The target is an archaeal restriction endonuclease.

Target sequence: MEEEQDLKDLAASFLIPFLKEDRKKVKMIKDVKRETKNGKEYKFDFLILDEELNEEIGVLCKDWNRSISVNVVNSFVKTIKNLDLSFGIMIADKFSGPARVREENCDSLALINRGQMINWLQLKEENLSL

Starting binder sequence: QKKKDKEREQEEIQIIRMRLFLFFIRFKLLKRALRRAKGNGDSSPKVQKLKNAVQEWADELPDLREEVRRRLRKRKKKQ

Backbone model:
């Protein structure tokens, strides 16, 4: 039986509490389209506005059955740069080793998998129930 | 009883790994915010607050990494 929470729904439950741990004024807008100056259109599952730091964070959920390759991550980093966003978060079930190396070497990128979100939410609930 | 102790140790290691994960993401976001503020020529008290926050997090990183390594070594010895 393969009954998992939808990745996008899980991300919606995770992102605001996670980012609010050290940020006071964050908003999330779902299903956002942005255009480059060339008129090229990109879609994000979420756009997070950090109103205290005046930053925009693009979030893309890749609900694929395979590990996300570094090529997919590189394309996303390029998208973040082309749109002049502050930061990009890619969410997926699994990321390849080379994708994680790319993340380590990129200061505008975070890769978050399903397990990381689930584990964080469980630990957060346990801390509140002390 | 020994099974429950093992499960508790695994949970503690997961907690510390999650703290390191959270630290790295928050640290990256703060560093990026600082770079953008400096690039815009902003020299306000808000920028200085960001500089201080980045430095505090940078100072804490080695201690957090060593704590993770300590707990992983401890788990190996208990095998």
């Amino acid at each position: 039986m393969e009954e998992e929470q939808d990745l996008k729904d899980l991300a919606a439950s995770f992102l605001i509490p996670f980012l609010k741990e050290d940020r006071k004024k964050v908003k999330m807008i779902k299903d956002v389209k942005r255009e480059t100056k060339n008129g090229k259109e990109y879609k994000f599952d979420f756009l997070i506005l950090d109103e205290e730091l005046n930053e925009e964070i693009g979030v893309l959920c890749k609900d694929w059955n395979r590990s996300i390759s570094v090529n997919v991550v590189n394309s996303f980093v390029k998208t973040i740069k082309n749109l002049d966003l502050s930061f990009g978060i890619m969410i997926a079930d699994k990321f390849s080793g080379p994708a994680r190396v790319r993340e380590e070497n990129c200061d505008s990128l975070a890769l978050i998998n399903r397990g990381q979100m689930i584990n964080w939410l469980q630990l957060k609930e346990e801390n509140l129930s002390l | 009883q020994k099974k429950k102790d093992k499960e508790r140790e695994q949970e503690e290691i997961q907690i510390i790994r999650m703290r390191l994960f959270l630290f790295f993401i928050r640290f990256k976001l703060l560093k990026r915010a600082l770079r953008r503020a400096k690039g815009n020529g902003d020299s306000s008290p808000k920028v200085q607050k960001l500089k201080n926050a980045v430095q505090e997090w940078a100072d804490e990183l080695p201690d957090l990494r060593e704590e993770v390594r300590r707990r992983l070594r401890k788990r190996k010895k208990k095998q």

All structures and binding effects described here are computed; none has been measured.

## Candidate 1

How does changing the binder's glutamine 14 to methionine, leucine 22 to proline and arginine 26 to isoleucine affect binding? Predicted binding is about unaltered. Neither version settles reliably on the target, so these first-helix replacements have no contacts to compare. The starting design remains the current lead.

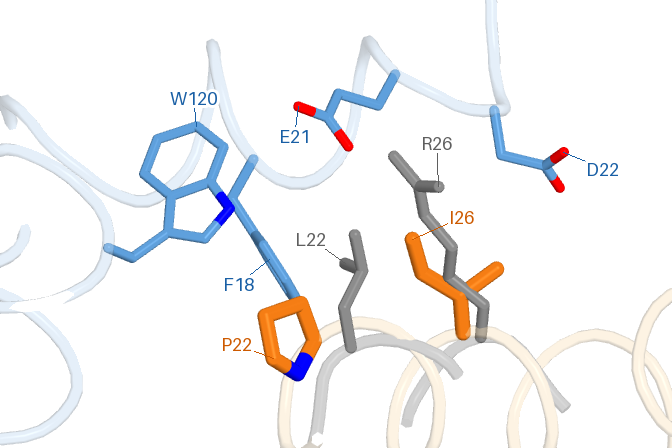
Leucine 22 to proline and arginine 26 to isoleucine near target Phe18, Glu21 and Asp22, with old side chains gray, new ones orange and target residues blue. Here and below, any dashes link polar atoms that lie close in one sampled model; some don't hold up in repeat predictions, and the text doesn't count them.

## Candidate 2

Before ordering methionine 18 to alanine, arginine 26 to methionine and alanine 33 to glycine, should I expect them to hurt? Yes, predicted binding suffers. Glycine can loosen a helix, but with neither design dependably placed, the cause is unclear.

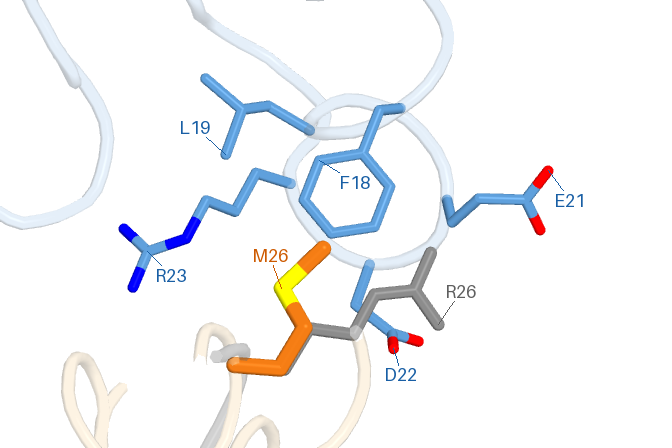
Arginine 26 to methionine near target Phe18, Glu21 and Asp22.

## Candidate 3

With leucine 30 to tryptophan, does the binder become less sticky? No, it is predicted to become far stickier. A well-defined complex appears, with binder Trp30 hydrogen bonding to target Asp22 and packing against Asp22 and Leu53. Tryptophan's broad ring and NH donor, both absent in leucine, plausibly anchor the first helix. This becomes the current lead.

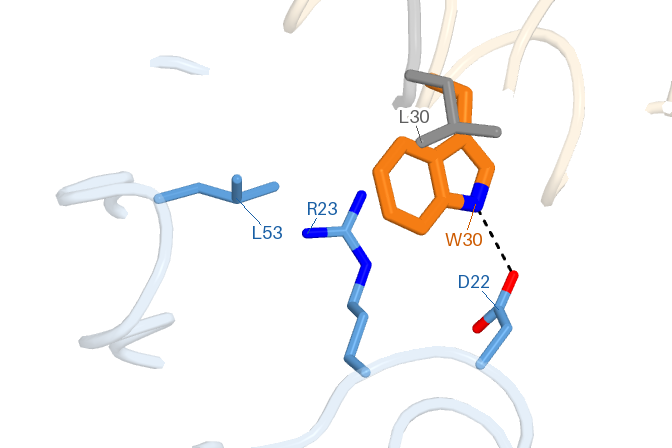
Leucine 30 to tryptophan near target Asp22, Arg23 and Leu53.

## Candidate 4

What is expected of lysine 28 to valine, relative to the current lead? Binding is likely much impaired. Binder Lys28 lies against target Phe87 and hydrogen bonds to the backbone of Glu103, Cys106 and Leu109. Short, nonpolar valine cannot supply those bonds, which may be why the binder loses its settled position.

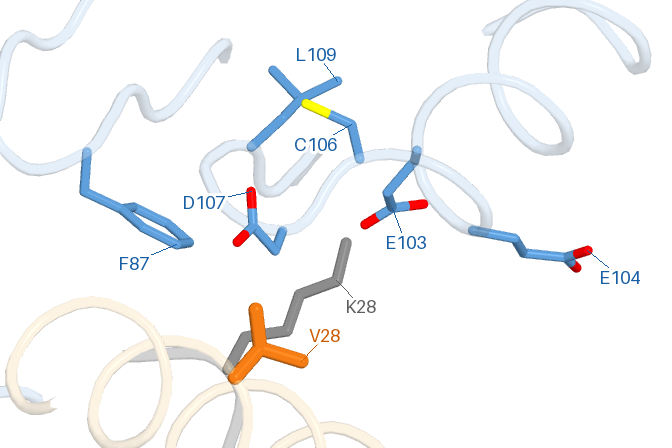
Lysine 28 to valine, laid onto the earlier design's pose, near target Phe87, Glu103, Cys106 and Leu109.

## Candidate 5

What does leucine 29 to phenylalanine do to binding? It suffers in the prediction. The ring keeps leucine's contact with target Phe87 and adds Leu19, Arg23 and Ile89, but binder Arg35 stops packing on target Asp107. The extra bulk may shift the helix, outweighing the added contacts.

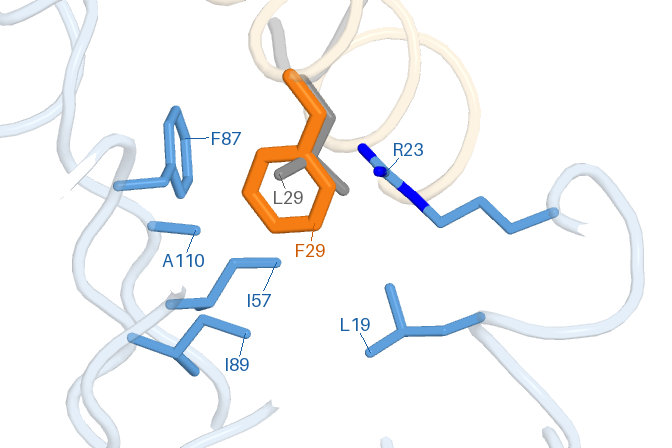
Leucine 29 to phenylalanine near target Leu19, Arg23, Phe87 and Ile89.

## Candidate 6

Would ordering arginine 36 to lysine cost any binding? Yes, binding is predicted to suffer. Binder Arg36 forms a salt bridge with target Asp84 and hydrogen bonds to its backbone and to Ser86; lysine only grazes Asn54 and Ser86. Binder Arg32 and Arg35 also lose contacts with target Asp107, suggesting that this stretch of helix loosens.

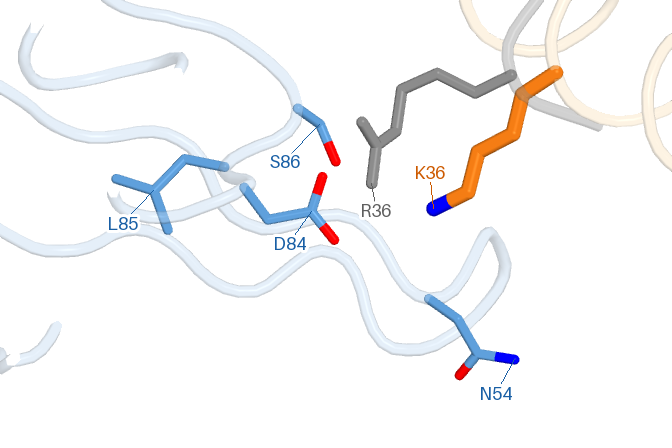
Arginine 36 to lysine near target Asn54, Asp84 and Ser86.

## Candidate 7

Is the binder less sticky with leucine 50 to tyrosine? Yes, less sticky by prediction. Either residue packs from the second helix onto target Leu53, so the local contact explains little. Elsewhere, binder Arg32 and Arg35 lose contacts with target Asp107, perhaps because the larger ring nudges the binder.

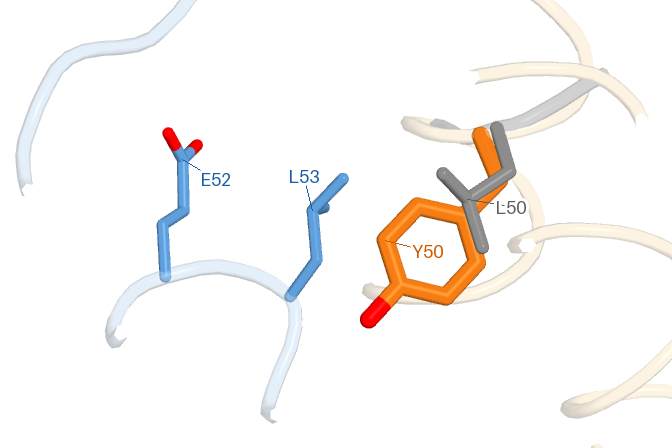
Leucine 50 to tyrosine near target Glu52 and Leu53.

## Candidate 8

How should methionine 18 to arginine, phenylalanine 21 to leucine and arginine 26 to glutamate compare with the current lead? Binding is likely much impaired, and no reliable placement survives. In the current lead, binder Met18 packs on target Asn119 and Trp120, binder Phe21 on target Ile112 and Gln116, and binder Arg26 pairs with target Glu21. Lost packing and charge repulsion are both plausible, but cannot be separated.

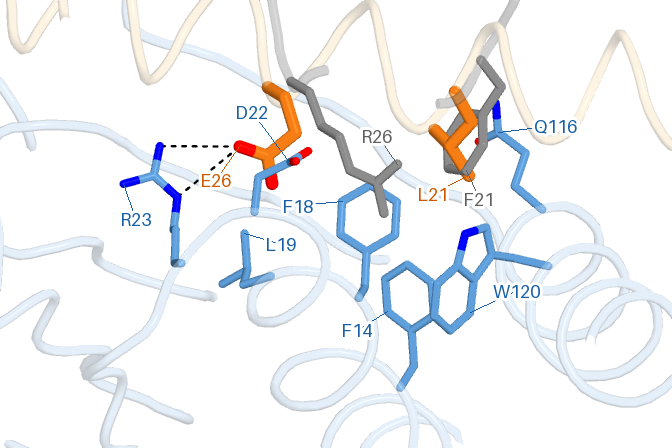
Arginine 26 to glutamate and phenylalanine 21 to leucine near target Phe18, Asp22 and Gln116.

## Candidate 9

What is the effect of isoleucine 25 to threonine? Predicted binding suffers. Binder Ile25 rests on target Phe18, Ala110 and Ile112, while threonine reaches only Phe18. A smaller, polar side chain probably suits this greasy patch poorly.

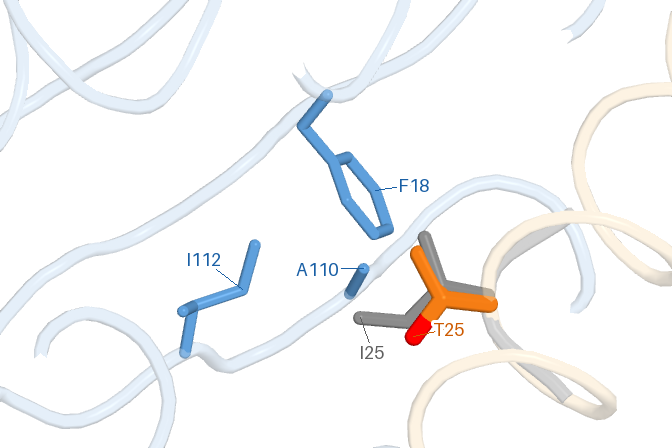
Isoleucine 25 to threonine near target Phe18, Ala110 and Ile112.

## Candidate 10

If I order leucine 29 to isoleucine, arginine 35 to tyrosine and arginine 36 to lysine together, do they hurt? Yes, modelled binding suffers. Binder Ile29 keeps target Phe87 and adds Arg23 and Ile57, while binder Lys36 switches the salt bridge from target Asp84 to Glu55. Binder Tyr35 finds no steady partner, and neither it nor Arg32 retains a bridge to target Asp107. That lost charge pairing may matter, though no replacement can be singled out.

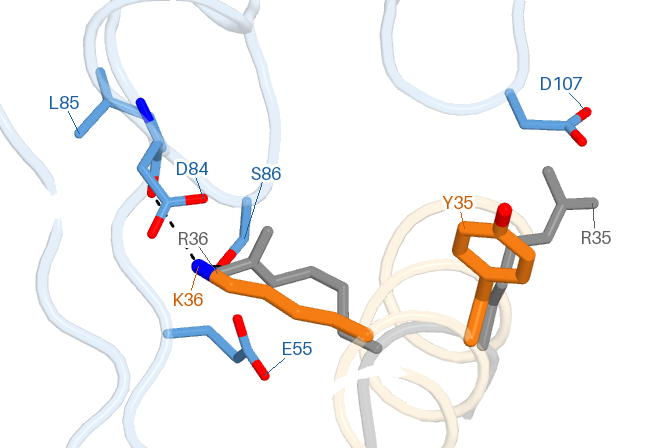
Arginine 36 to lysine and arginine 35 to tyrosine near target Glu55, Asp84 and Asp107.

## Candidate 11

Does arginine 26 to leucine make the binder less sticky? Yes, far less in the prediction, with no dependable bound position left. Binder Arg26 bridges to target Glu21, hydrogen bonds to the Phe18 backbone and packs against Phe18, Glu21 and Asp22. Leucine lacks the charge and donors that this acidic spot appears to need.

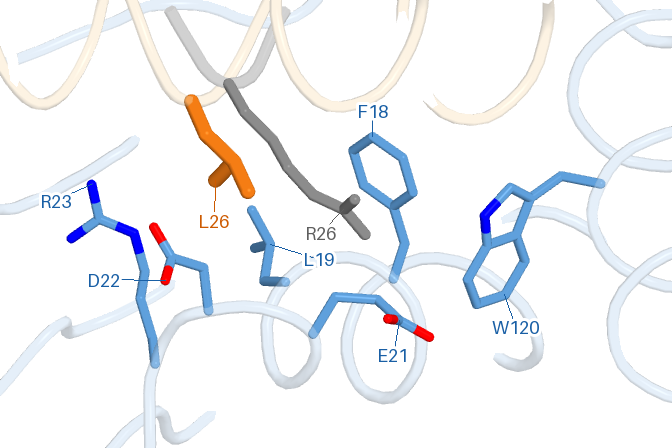
Arginine 26 to leucine near target Phe18, Glu21 and Asp22.

## Candidate 12

Where does isoleucine 25 to leucine stand against the current lead? Binding is likely improved. Leucine keeps target Phe18 and trades Ala110 and Ile112 for Phe14. Binder Leu22 also reaches target Phe14, and binder Gln14 meets target Asn119. Leucine stays hydrophobic but branches farther from the backbone, which may seat the helix better. This becomes the current lead.

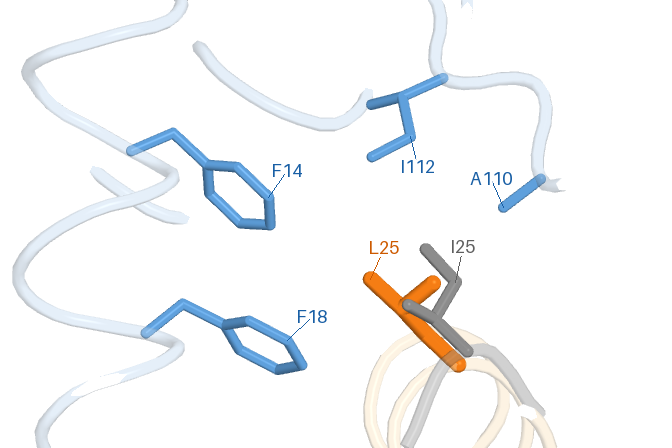
Isoleucine 25 to leucine near target Phe14, Phe18, Ala110 and Ile112.

## Candidate 13

How does leucine 25 to tyrosine affect binding? Predicted binding suffers greatly. Leucine's fit against target Phe14 and Phe18 gives way to an uncertain placement of the whole binder. Tyrosine is probably too large or too polar here.

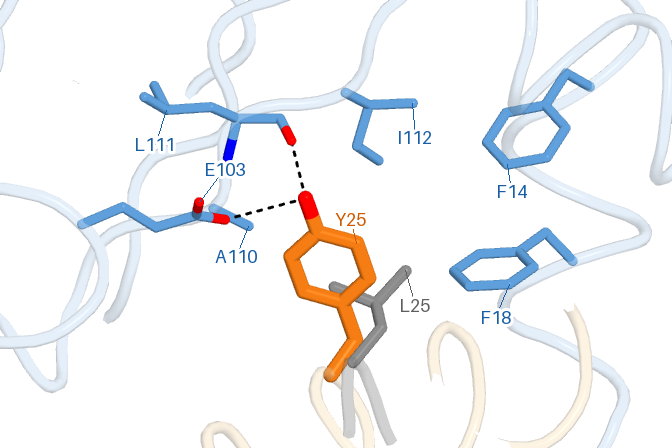
Leucine 25 to tyrosine near target Phe14, Phe18 and Ile112.

## Candidate 14

Before I order leucine 22 to valine, leucine 29 to isoleucine and alanine 33 to serine, do they harm binding? No, they are predicted to help. Binder Val22 keeps target Phe18 but gives up Phe14, Trp120 and Leu130, and binder Ile29 stays on target Phe87. Where alanine only brushed target Leu53 and Glu55, binder Ser33 hydrogen bonds to Glu55. Binder Trp30 also gains target Arg23, while binder Leu25 loses target Phe14. The new bond may contribute, but the credit belongs to the set, which is carried forward as the current lead.

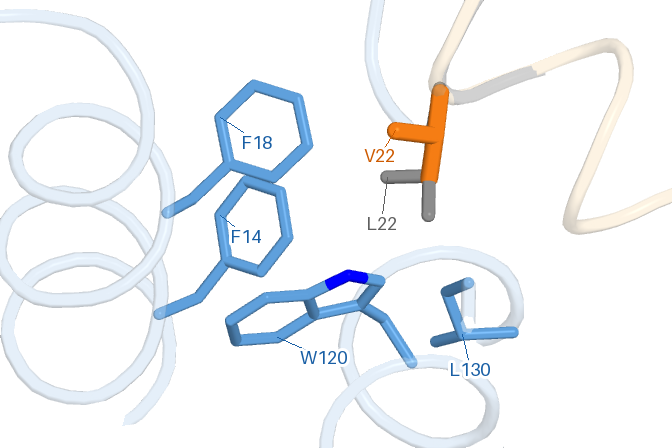
Leucine 22 to valine near target Phe14, Phe18, Trp120 and Leu130.

## Candidate 15

With isoleucine 15 to alanine, is the binder less sticky? No, it is modelled as about equally sticky. Binder Ile15 only skims target Leu123 and Leu128, so little seems lost when alanine makes no steady contact. The current lead stays.

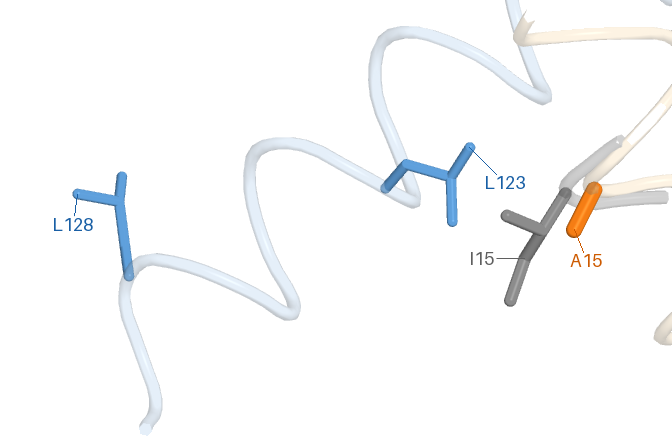
Isoleucine 15 to alanine near target Leu123 and Leu128.

## Candidate 16

What is expected of arginine 36 to lysine in the current lead? Binding is likely comparable. Lysine drops the backbone hydrogen bond to target Asp84 but keeps the salt bridge and the packing on Ser86. In candidate 6 it lost that bridge, so its effect seems to depend on the surrounding design. Arginine is retained.

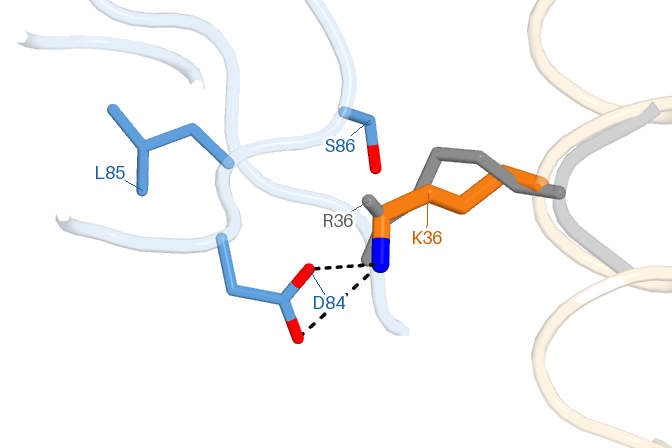
Arginine 36 to lysine near target Asp84, Leu85 and Ser86.

## Candidate 17

What does arginine 36 to leucine do to binding? Computed binding suffers. Leucine still packs on target Ser86 but cannot bond to Asp84. Despite some gains along the first helix, binder Lys46, Lys49 and Leu50 also lose contacts with target Glu52 and Leu53. A positive charge paired with Asp84 probably helps hold this end in place.

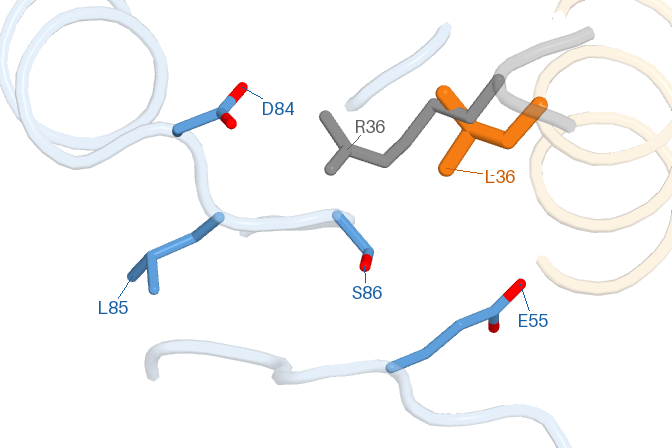
Arginine 36 to leucine near target Glu55, Asp84 and Ser86.

## Candidate 18

Would an order for lysine 28 to glutamate, isoleucine 29 to lysine and serine 33 to aspartate hurt binding? Yes, predicted binding suffers severely, and the complex loses definition. Binder Glu28 cannot donate lysine's bonds to the target backbone, Lys29 brings charge to the position beside target Phe87, and Asp33 could repel target Glu55, the serine's partner. Any of these might be responsible.

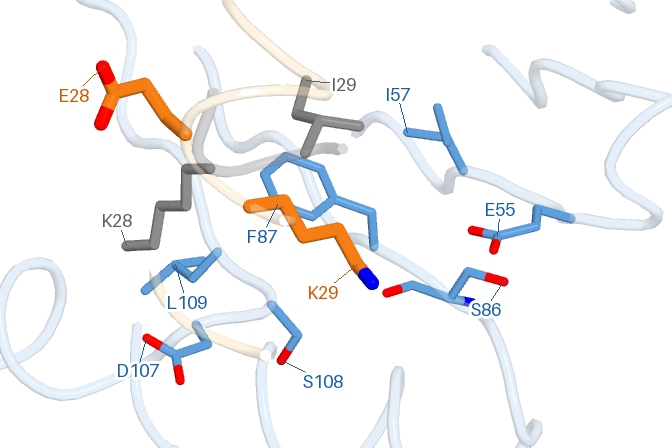
Lysine 28 to glutamate and isoleucine 29 to lysine near target Glu55, Phe87 and Asp107.

## Candidate 19

Does lysine 28 to histidine leave the binder less sticky? Yes, it is predicted to be far less sticky. Histidine keeps the packing on target Phe87 and the backbone bonds to Glu103, Cys106 and Leu109, but loses Asp107. Binder Arg36, Lys46 and Lys49 also lose polar contacts. These changes do not fully explain so large a drop; lysine's reach and positive charge may matter beyond the bonds themselves.

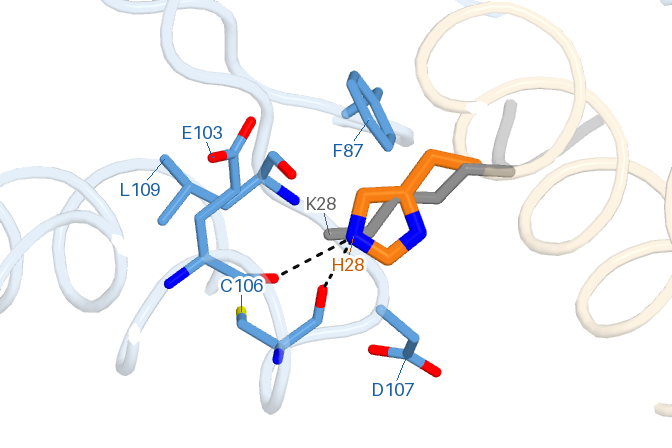
Lysine 28 to histidine near target Phe87, Glu103, Cys106, Asp107 and Leu109.

## What does this target want from a binder?

The best design is candidate 14, predicted to bind far better than the start and with a confidently modelled interface. It carries leucine 30 to tryptophan, isoleucine 25 to leucine, leucine 22 to valine, leucine 29 to isoleucine and alanine 33 to serine.

Final binder sequence: QKKKDKEREQEEIQIIRMRLFVFFLRFKIWKRSLRRAKGNGDSSPKVQKLKNAVQEWADELPDLREEVRRRLRKRKKKQ

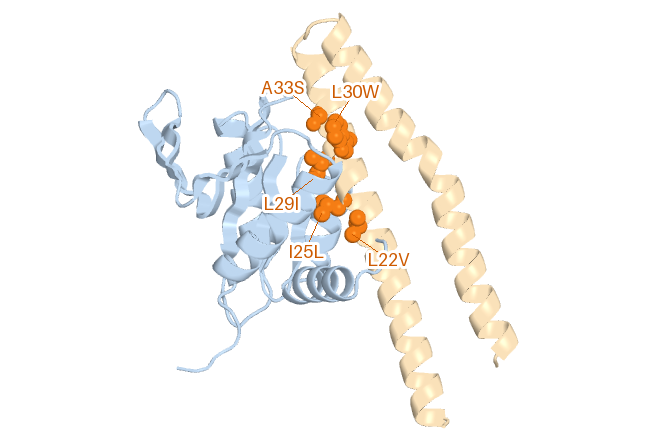
The whole final complex, with the target pale blue, the binder pale orange and side chains that differ from the start as orange spheres.

The predictions favor a first helix that combines hydrophobic packing with positive charges. The clearest needs are tryptophan at binder position 30, against target Asp22, Arg23 and Leu53; arginine at 26, beside target Glu21; and lysine at 28, reaching the target backbone at Glu103, Cys106 and Leu109.

They also favor medium aliphatic side chains: leucine at 25 on target Phe18, and leucine or isoleucine at 29 on target Phe87. Binder Met18, Phe21 and Val22 extend the packing and Ser33 bonds to target Glu55, though none is tested alone. Binder Arg32 and Arg35 pair with target Asp107, and position 36 prefers a positive charge near target Asp84, with arginine more dependable than lysine. The second helix adds Lys46, Lys49 and Leu50 against target Glu52 and Leu53, while position 15 tolerates alanine.

The predictions argue against removing the positive charge at 26, 28 or 36, against threonine at 25, and against the aromatic rings tried at 25, 29 and 50.